An antibody Fv against fluoroacetyl-CoA thioesterase

The surface that this antibody covers on fluoroacetyl-CoA thioesterase from Bacillota is made mostly of β-strands, with a small contribution from loops. Exposed hydrophobic side chains lie there among polar, acidic and basic ones. Every structure and every effect on binding described here is computed, not measured.

Target sequence: MEELKVGTSFEKKFFVNKEDTALALGSGGEAVLATPRLVAWMENTAFEGVETTQPDNSTTVGTFIELKHLSASPVGVEIRIKATLVSIEKRALNFDIDAWDSVEKIGEAIHQRFIVDKARFNEKVAKKLETNL

Starting Fv: VH: EVQLVQSGAEVKKPGESLKISCKGSGYRFSFRYVGWVRQMPGKGLEWMGMIFPDNSQTYYSEKFKVQVTISADKSISTAYLQWSSLKASDTAMYYCAKIRLRISEGSGYWGQGTLVTVSS VL: DIVMTQTPLSLSVTPGQPASISCRSSQSLLDNNGYNFAHWYLQKPGQSPQLLIYETSNRVSGVPDRFSGSGSGTDFTLKISRVEAEDVGVYYCMQFHDLLFTFGQGTKVEIK

Modelled complex:
């Protein structure tokens, strides 16, 4: 089992389709990569990057993300995302995340994830239904 | 814009304490490392160490880990380099830098330097 | 101990002529992803260092294409195809490993 180490980077590639646009998601009027979709892809990259290091009863949940979306990208381009683990403090994981299209850097983000026990986390979430009918 | 502004030049005597500062602006200071680099007169760059201000996690070069203290106050976006007892051999220019663990274009931001002179 | 050795330590170049700077580490230095990268900085007279090349061969935006980097393992090279007056200064190679940054001794480039 590979151990989490500060400085480790994870990379994924995504393709901008029509359903990934601001127009399609309702976050804007133009057919360009939506900011919330880029956020989701950045989170996915960090999540999948560390998930293979977690025991079966453990996972990570996102607690914070701040994206600067620097440039628009059209449908039909590839987006490359790199997430670097920059700090581990107990169960808190901090990431630096960058994104590029084929032309330039399109985004940079700070992201935090928290290691949780799956059963305990899901039980805590499920209890919200017990108090809210 | 991203800026790192260091405290002014210092003239000190051996045995005195000193704390110099590096204030960052134009970015999320707490979530980027601040590194310190020494350059002795006429010499090259030497890595001293770095700090992640959010949690004060610090990594030192072996050469410097008992000679200096690196600290930060994230509430005022400031990192510090500190000596408890200066030596003449501490005479140097000291730079702070915004550090990313994956070196990229975002690793090009350095402070202007603080000249520390230690002489009798 | 890990040492990064640059050669030459000083280089005097006629304007328009090429320059080449070598950087050799005492052992193979891998980052946390298993990559063996060198990075190059320039310190112009009276200035703070600036990043020129990262991850061995990538130019920082705004760096002229006369600068190129290459190498692997323990050996890395920075080349300037045509040296200009603005290129004077001290060039440092650097590697990141085990949360430490290690600089070479520097190579002073001058115009003769």

Numbering runs sequentially along each chain, and antibody residues are marked heavy or light. In the starting model, CDR-H1 reaches target E66, V86, D96 and I110, while CDR-H2 lies around target S87. CDR-H3 extends toward target K82 and D98, and the light chain covers target V6 to S9. Each mutant is made from, and compared with, the best design so far, called the template.

The mutation light N33F changes a CDR-L1 asparagine that rests against target T8 and S9 and hydrogen-bonds to the S9 backbone. Predicted affinity falls sharply, and the template is unchanged. The mutant cannot be placed reliably on the target. Phenylalanine cannot make the hydrogen bond, and its ring may be too bulky so near the target's main chain.

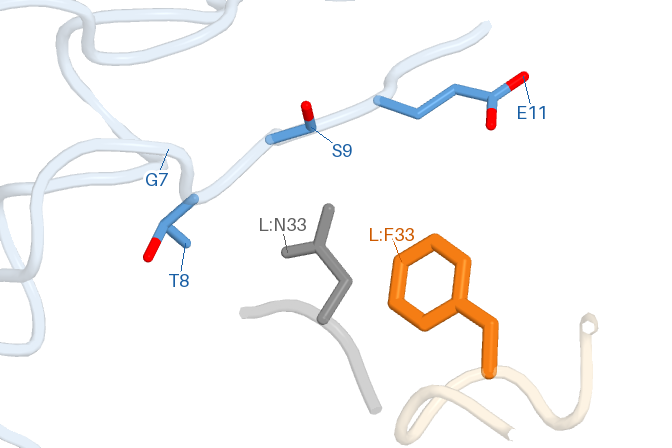
Light N33F is laid onto the template's pose near target G7, T8, S9 and E11, with the old side chain gray, the new one orange and target residues blue. The close-ups each come from a single predicted structure, whose polar contacts are dashed; only those that persist from model to model count as bonds in the text.

In CDR-H1, heavy Y33I replaces a tyrosine that lies against target V86 and hydrogen-bonds to its backbone. This mutant is far inferior by the score and is dropped. No dependable binding geometry emerges. Isoleucine is hydrophobic, but it probably lacks the reach of tyrosine and has no hydroxyl to offer the backbone.

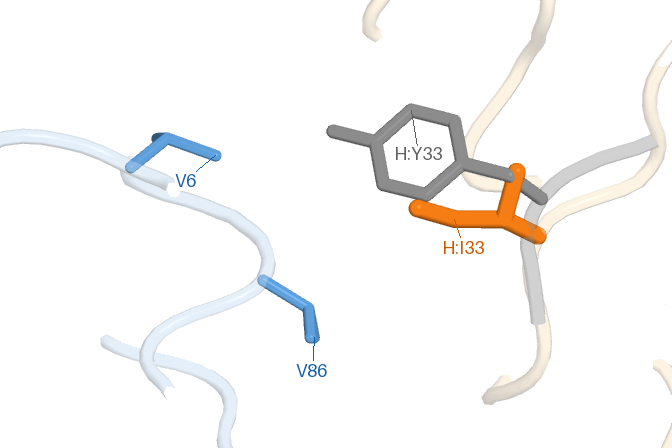
Heavy Y33I is shown with target V6 and V86.

Heavy R28Y alters an arginine in the same loop that touches target E66 and I110 and forms a salt bridge with the glutamate. A large fall in predicted affinity follows, so the arginine stays. The mutant's position on the target is uncertain, but losing the charged partner of target E66 is plausibly part of the cost.

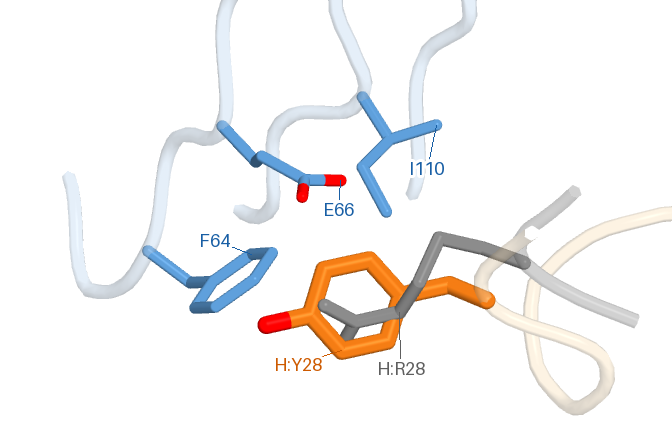
Heavy R28Y appears beside target F64, E66 and I110.

Light F37Q exchanges a CDR-L1 phenylalanine that has no persistent contact with the target. Predicted affinity rises, and the mutant becomes the template. The glutamine makes no lasting contact either, but its neighbors behave differently. Light Y35 now meets target E11 and K82 and hydrogen-bonds to E11, while light N32 lets go of target G7 and the V6 backbone. The benefit thus seems indirect, perhaps arising from a change in how the loop sits.

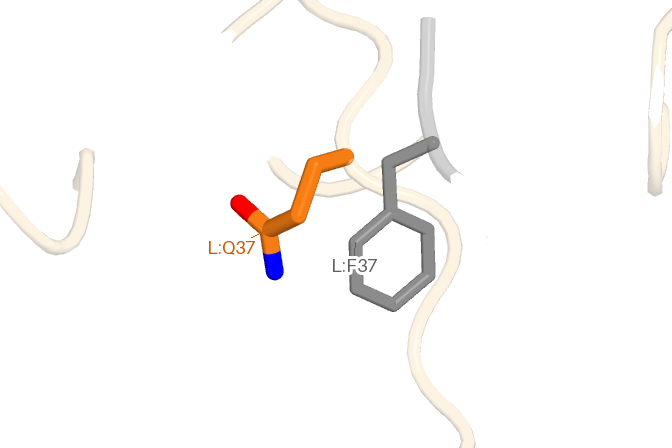
Light F37Q is shown with no target residue near enough to draw.

Heavy E105P puts proline into CDR-H3 in place of a glutamate that leans on target K105. The mutant is inferior by the score and is not kept. Proline has no regular partner on the target, and heavy R102 loses both its hydrogen bond to target S9 and its contact with target T84. Because proline restricts the backbone, the cost may come from a change in loop shape.

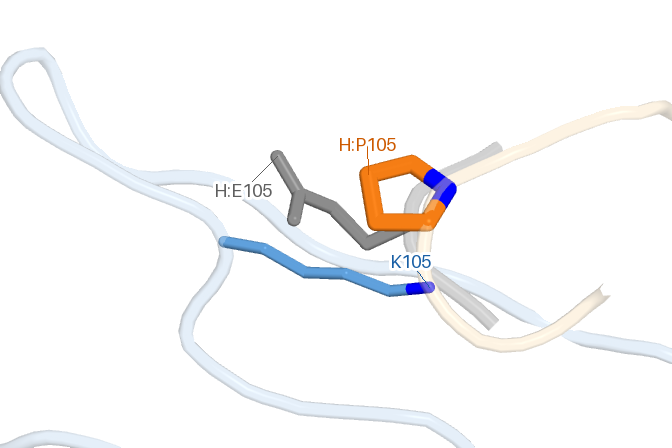
Heavy E105P is shown with target K105.

In CDR-L3, light L99V shortens a leucine in contact with target V6. Predicted affinity falls steeply, and leucine is retained. Valine still touches target V6, but the antibody shifts. Heavy R32 no longer nestles against target D96, heavy R102 loses its hydrogen bond to target S9, and heavy D54 moves away from the like charge of target E89. The shorter side chain may preserve its own contact only by displacing the rest of the interface.

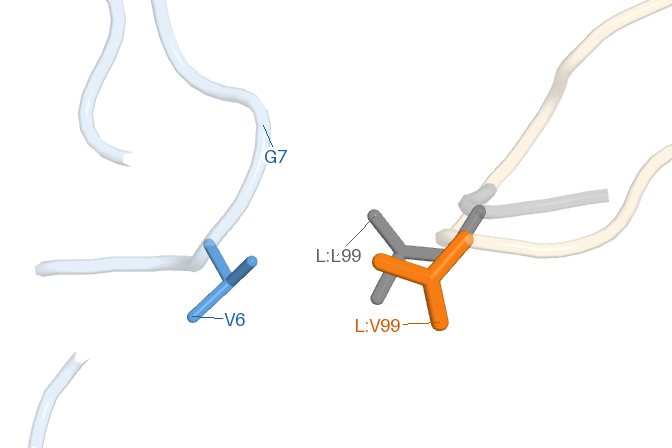
Light L99V appears with target V6 and G7.

The double mutant heavy F52Q/S104Y changes two loops. The CDR-H2 phenylalanine covers target V86, S87 and N94, and the CDR-H3 serine hydrogen-bonds to target K105. By the score the pair is far inferior, and neither mutation is kept. The modelled complex is too uncertain to interpret. Removing one aromatic ring, crowding in another, or both could be responsible.

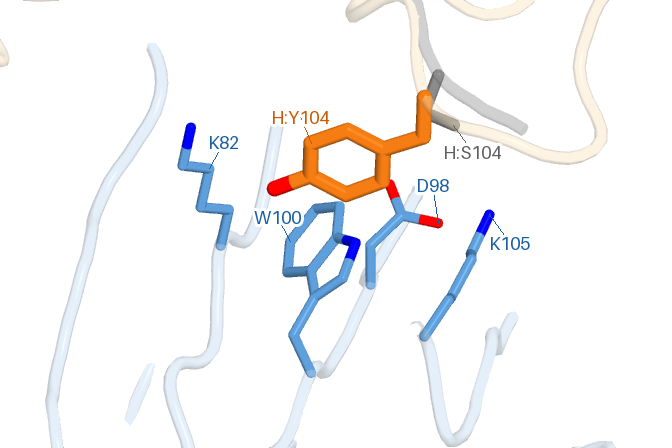
Heavy S104Y is laid onto the template's pose near target K82, D98, W100 and K105.

Heavy F31T removes a CDR-H1 ring that sits against target I110 and Q112. Predicted affinity falls a long way, leaving the template as it is. No trustworthy pose is found. A small, partly polar threonine presumably cannot cover the exposed isoleucine as phenylalanine does.

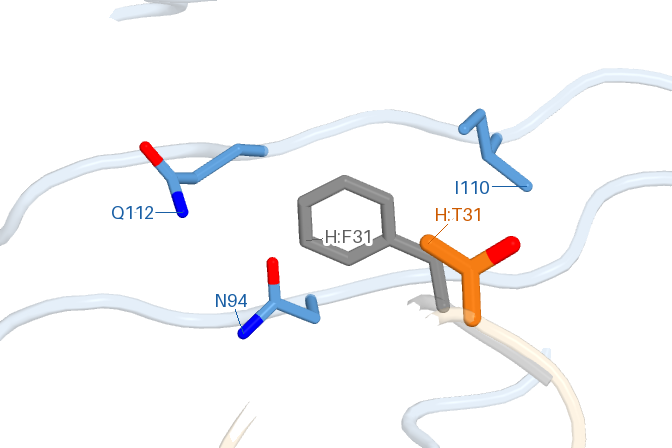
Heavy F31T is shown with target N94, I110 and Q112.

Heavy N55Y/light E55Q alters both chains. The CDR-H2 asparagine hydrogen-bonds to target S87, and the CDR-L2 glutamate forms a salt bridge with target K82. The combination proves far inferior by the score and is set aside. Its placement is unreliable, so its contacts are unknown. Each mutation threatens a polar interaction, one through bulk and the other through loss of charge, and their effects cannot be separated.

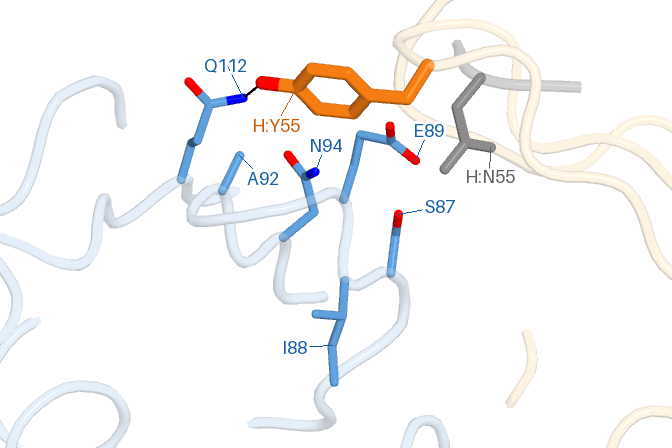
Heavy N55Y appears among target residues including S87, E89 and N94.

Light Y35R replaces the CDR-L1 tyrosine that touches target E11 and K82 and hydrogen-bonds to E11. Predicted affinity falls, and the tyrosine remains. Arginine forms a salt bridge with target E11 but also brings positive charge close to target R80 and K82. Elsewhere, heavy R32 loosens against target D96, and heavy R102 parts from target S9 and T84. Repulsion from the basic neighbors, together with these losses, probably outweighs the new ion pair.

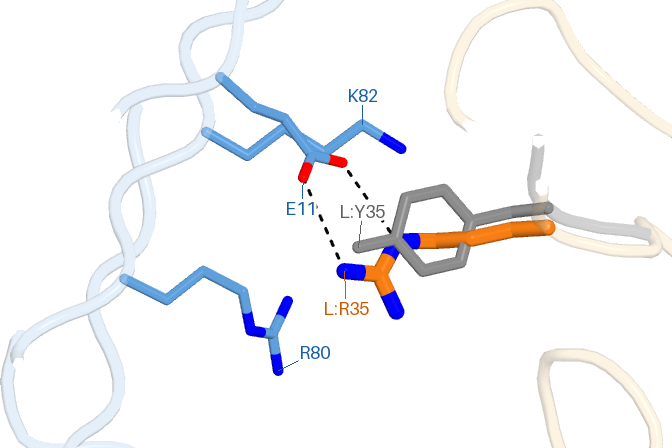
Light Y35R is shown with target E11, R80 and K82.

Heavy E105D shortens the CDR-H3 glutamate lying against target K105 and keeps its charge. Predicted affinity is essentially unchanged, and the template keeps glutamate. Aspartate has no sustained contact with the target, and heavy R102 leaves target T84. These contacts therefore appear to be worth little, which supports the idea that proline's cost at this position comes from the backbone.

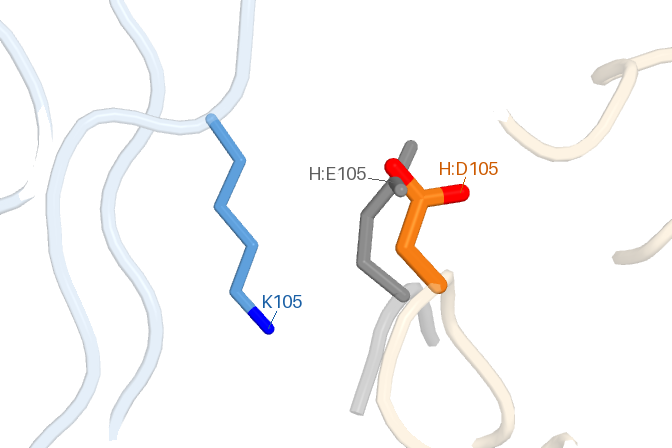
Heavy E105D appears with target K105.

Heavy R32Y substitutes tyrosine for a CDR-H1 arginine that lies against target D96 in a salt bridge. The mutant is superior by the score and becomes the template, with light F37Q carried along. The tyrosine meets target I110, joining heavy R28 and F31 around that side chain. Covering more hydrophobic surface may be worth more here than the ion pair, whose partners must shed water to meet.

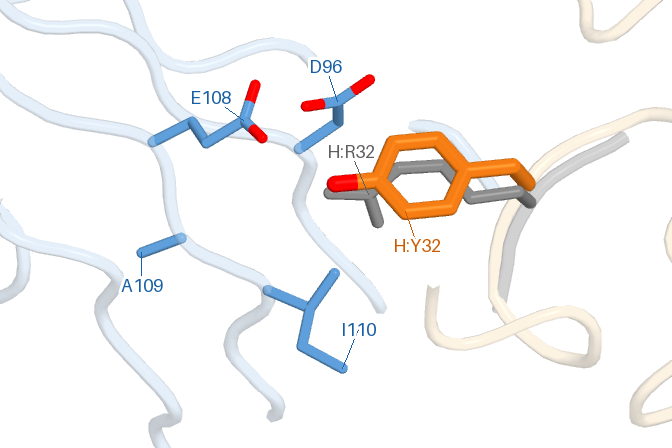
Heavy R32Y is shown with target D96, E108, A109 and I110.

Heavy R28K keeps a positive charge where arginine pairs with target E66 and touches target I110. Predicted affinity falls, so the mutation is discarded. Lysine preserves the salt bridge and both contacts and also reaches target F64, so the contacts do not explain the result. The broad, flat guanidinium group of arginine may suit this site better than a compact amine.

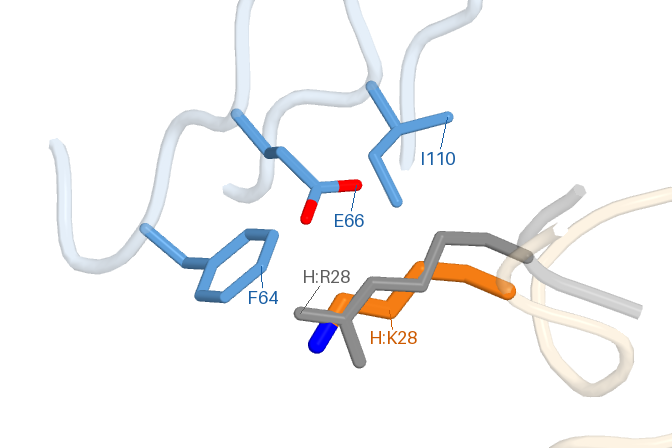
Heavy R28K appears beside target F64, E66 and I110.

Heavy F52Y/R102S adds a hydroxyl to the CDR-H2 ring over target V86, S87 and N94 and removes a CDR-H3 arginine. In this template the arginine forms a salt bridge with target E11 and touches target T84 and the like-charged K82. Predicted affinity rises, and both mutations enter the template. Heavy Y52 still covers target V86 and S87 and now hydrogen-bonds to N94, while heavy S102 touches and hydrogen-bonds to target K82.

Other contacts adjust as well. Heavy S104 gains a hydrogen bond to target K105, and light Y35 leaves target K82 and moves its hydrogen bond from target E11 to R80. Light N33 loses its bond to the target S9 backbone, and light D31 comes near the like charge of target E11. New hydrogen bonds and relief of repulsion at target K82 could account for the gain, but neither mutation can be credited alone.

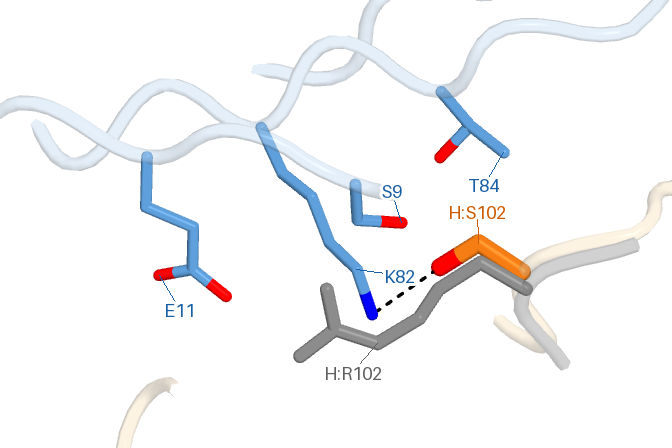
Heavy R102S is shown with target S9, E11, K82 and T84.

Heavy F31N places an amide where the CDR-H1 phenylalanine rests on target I110. The mutant is far inferior by the score, and the template stands. The prediction gives no well-defined complex. As with threonine, the likely fault is that a small polar side chain covers this hydrophobic spot poorly.

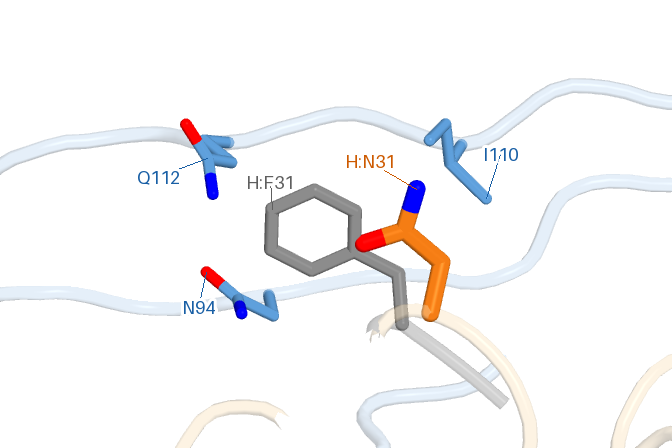
Heavy F31N is laid onto the template's pose near target N94, I110 and Q112.

The best design of the series carries light F37Q and heavy R32Y/F52Y/R102S. It is far superior to the starting Fv by the score, and its interface is predicted with confidence.

Final Fv: VH: EVQLVQSGAEVKKPGESLKISCKGSGYRFSFYYVGWVRQMPGKGLEWMGMIYPDNSQTYYSEKFKVQVTISADKSISTAYLQWSSLKASDTAMYYCAKIRLSISEGSGYWGQGTLVTVSS VL: DIVMTQTPLSLSVTPGQPASISCRSSQSLLDNNGYNQAHWYLQKPGQSPQLLIYETSNRVSGVPDRFSGSGSGTDFTLKISRVEAEDVGVYYCMQFHDLLFTFGQGTKVEIK

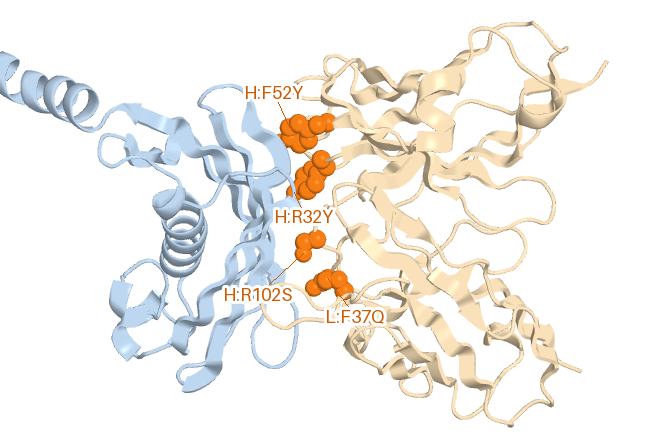
The whole final complex is shown with the target pale blue, the antibody pale orange and the side chains that differ from the start as orange spheres.

The predictions favor a binder that covers this target's exposed hydrophobic residues with large side chains. Target I110 takes aromatic rings at heavy 31 and 32, beside an arginine at heavy 28 that pairs with target E66. Target V86 takes a tyrosine at heavy 33 that also bonds to its backbone, and target V6 takes the full length of leucine at light 99. Tyrosine at heavy 52 and serine at heavy 102 are favored as a pair, and glutamine at light 37 appears to help indirectly.

Around target R80 and K82, the best model presents neutral hydrogen-bonding or acidic groups, namely light Y35, heavy S102 and light E55. The predictions argue against arginine at light 35 beside this basic patch, small polar residues at heavy 31, phenylalanine at light 33 and proline at heavy 105, where either acidic residue serves. They also disfavor lysine at heavy 28 and valine at light 99, although both preserve the local contacts.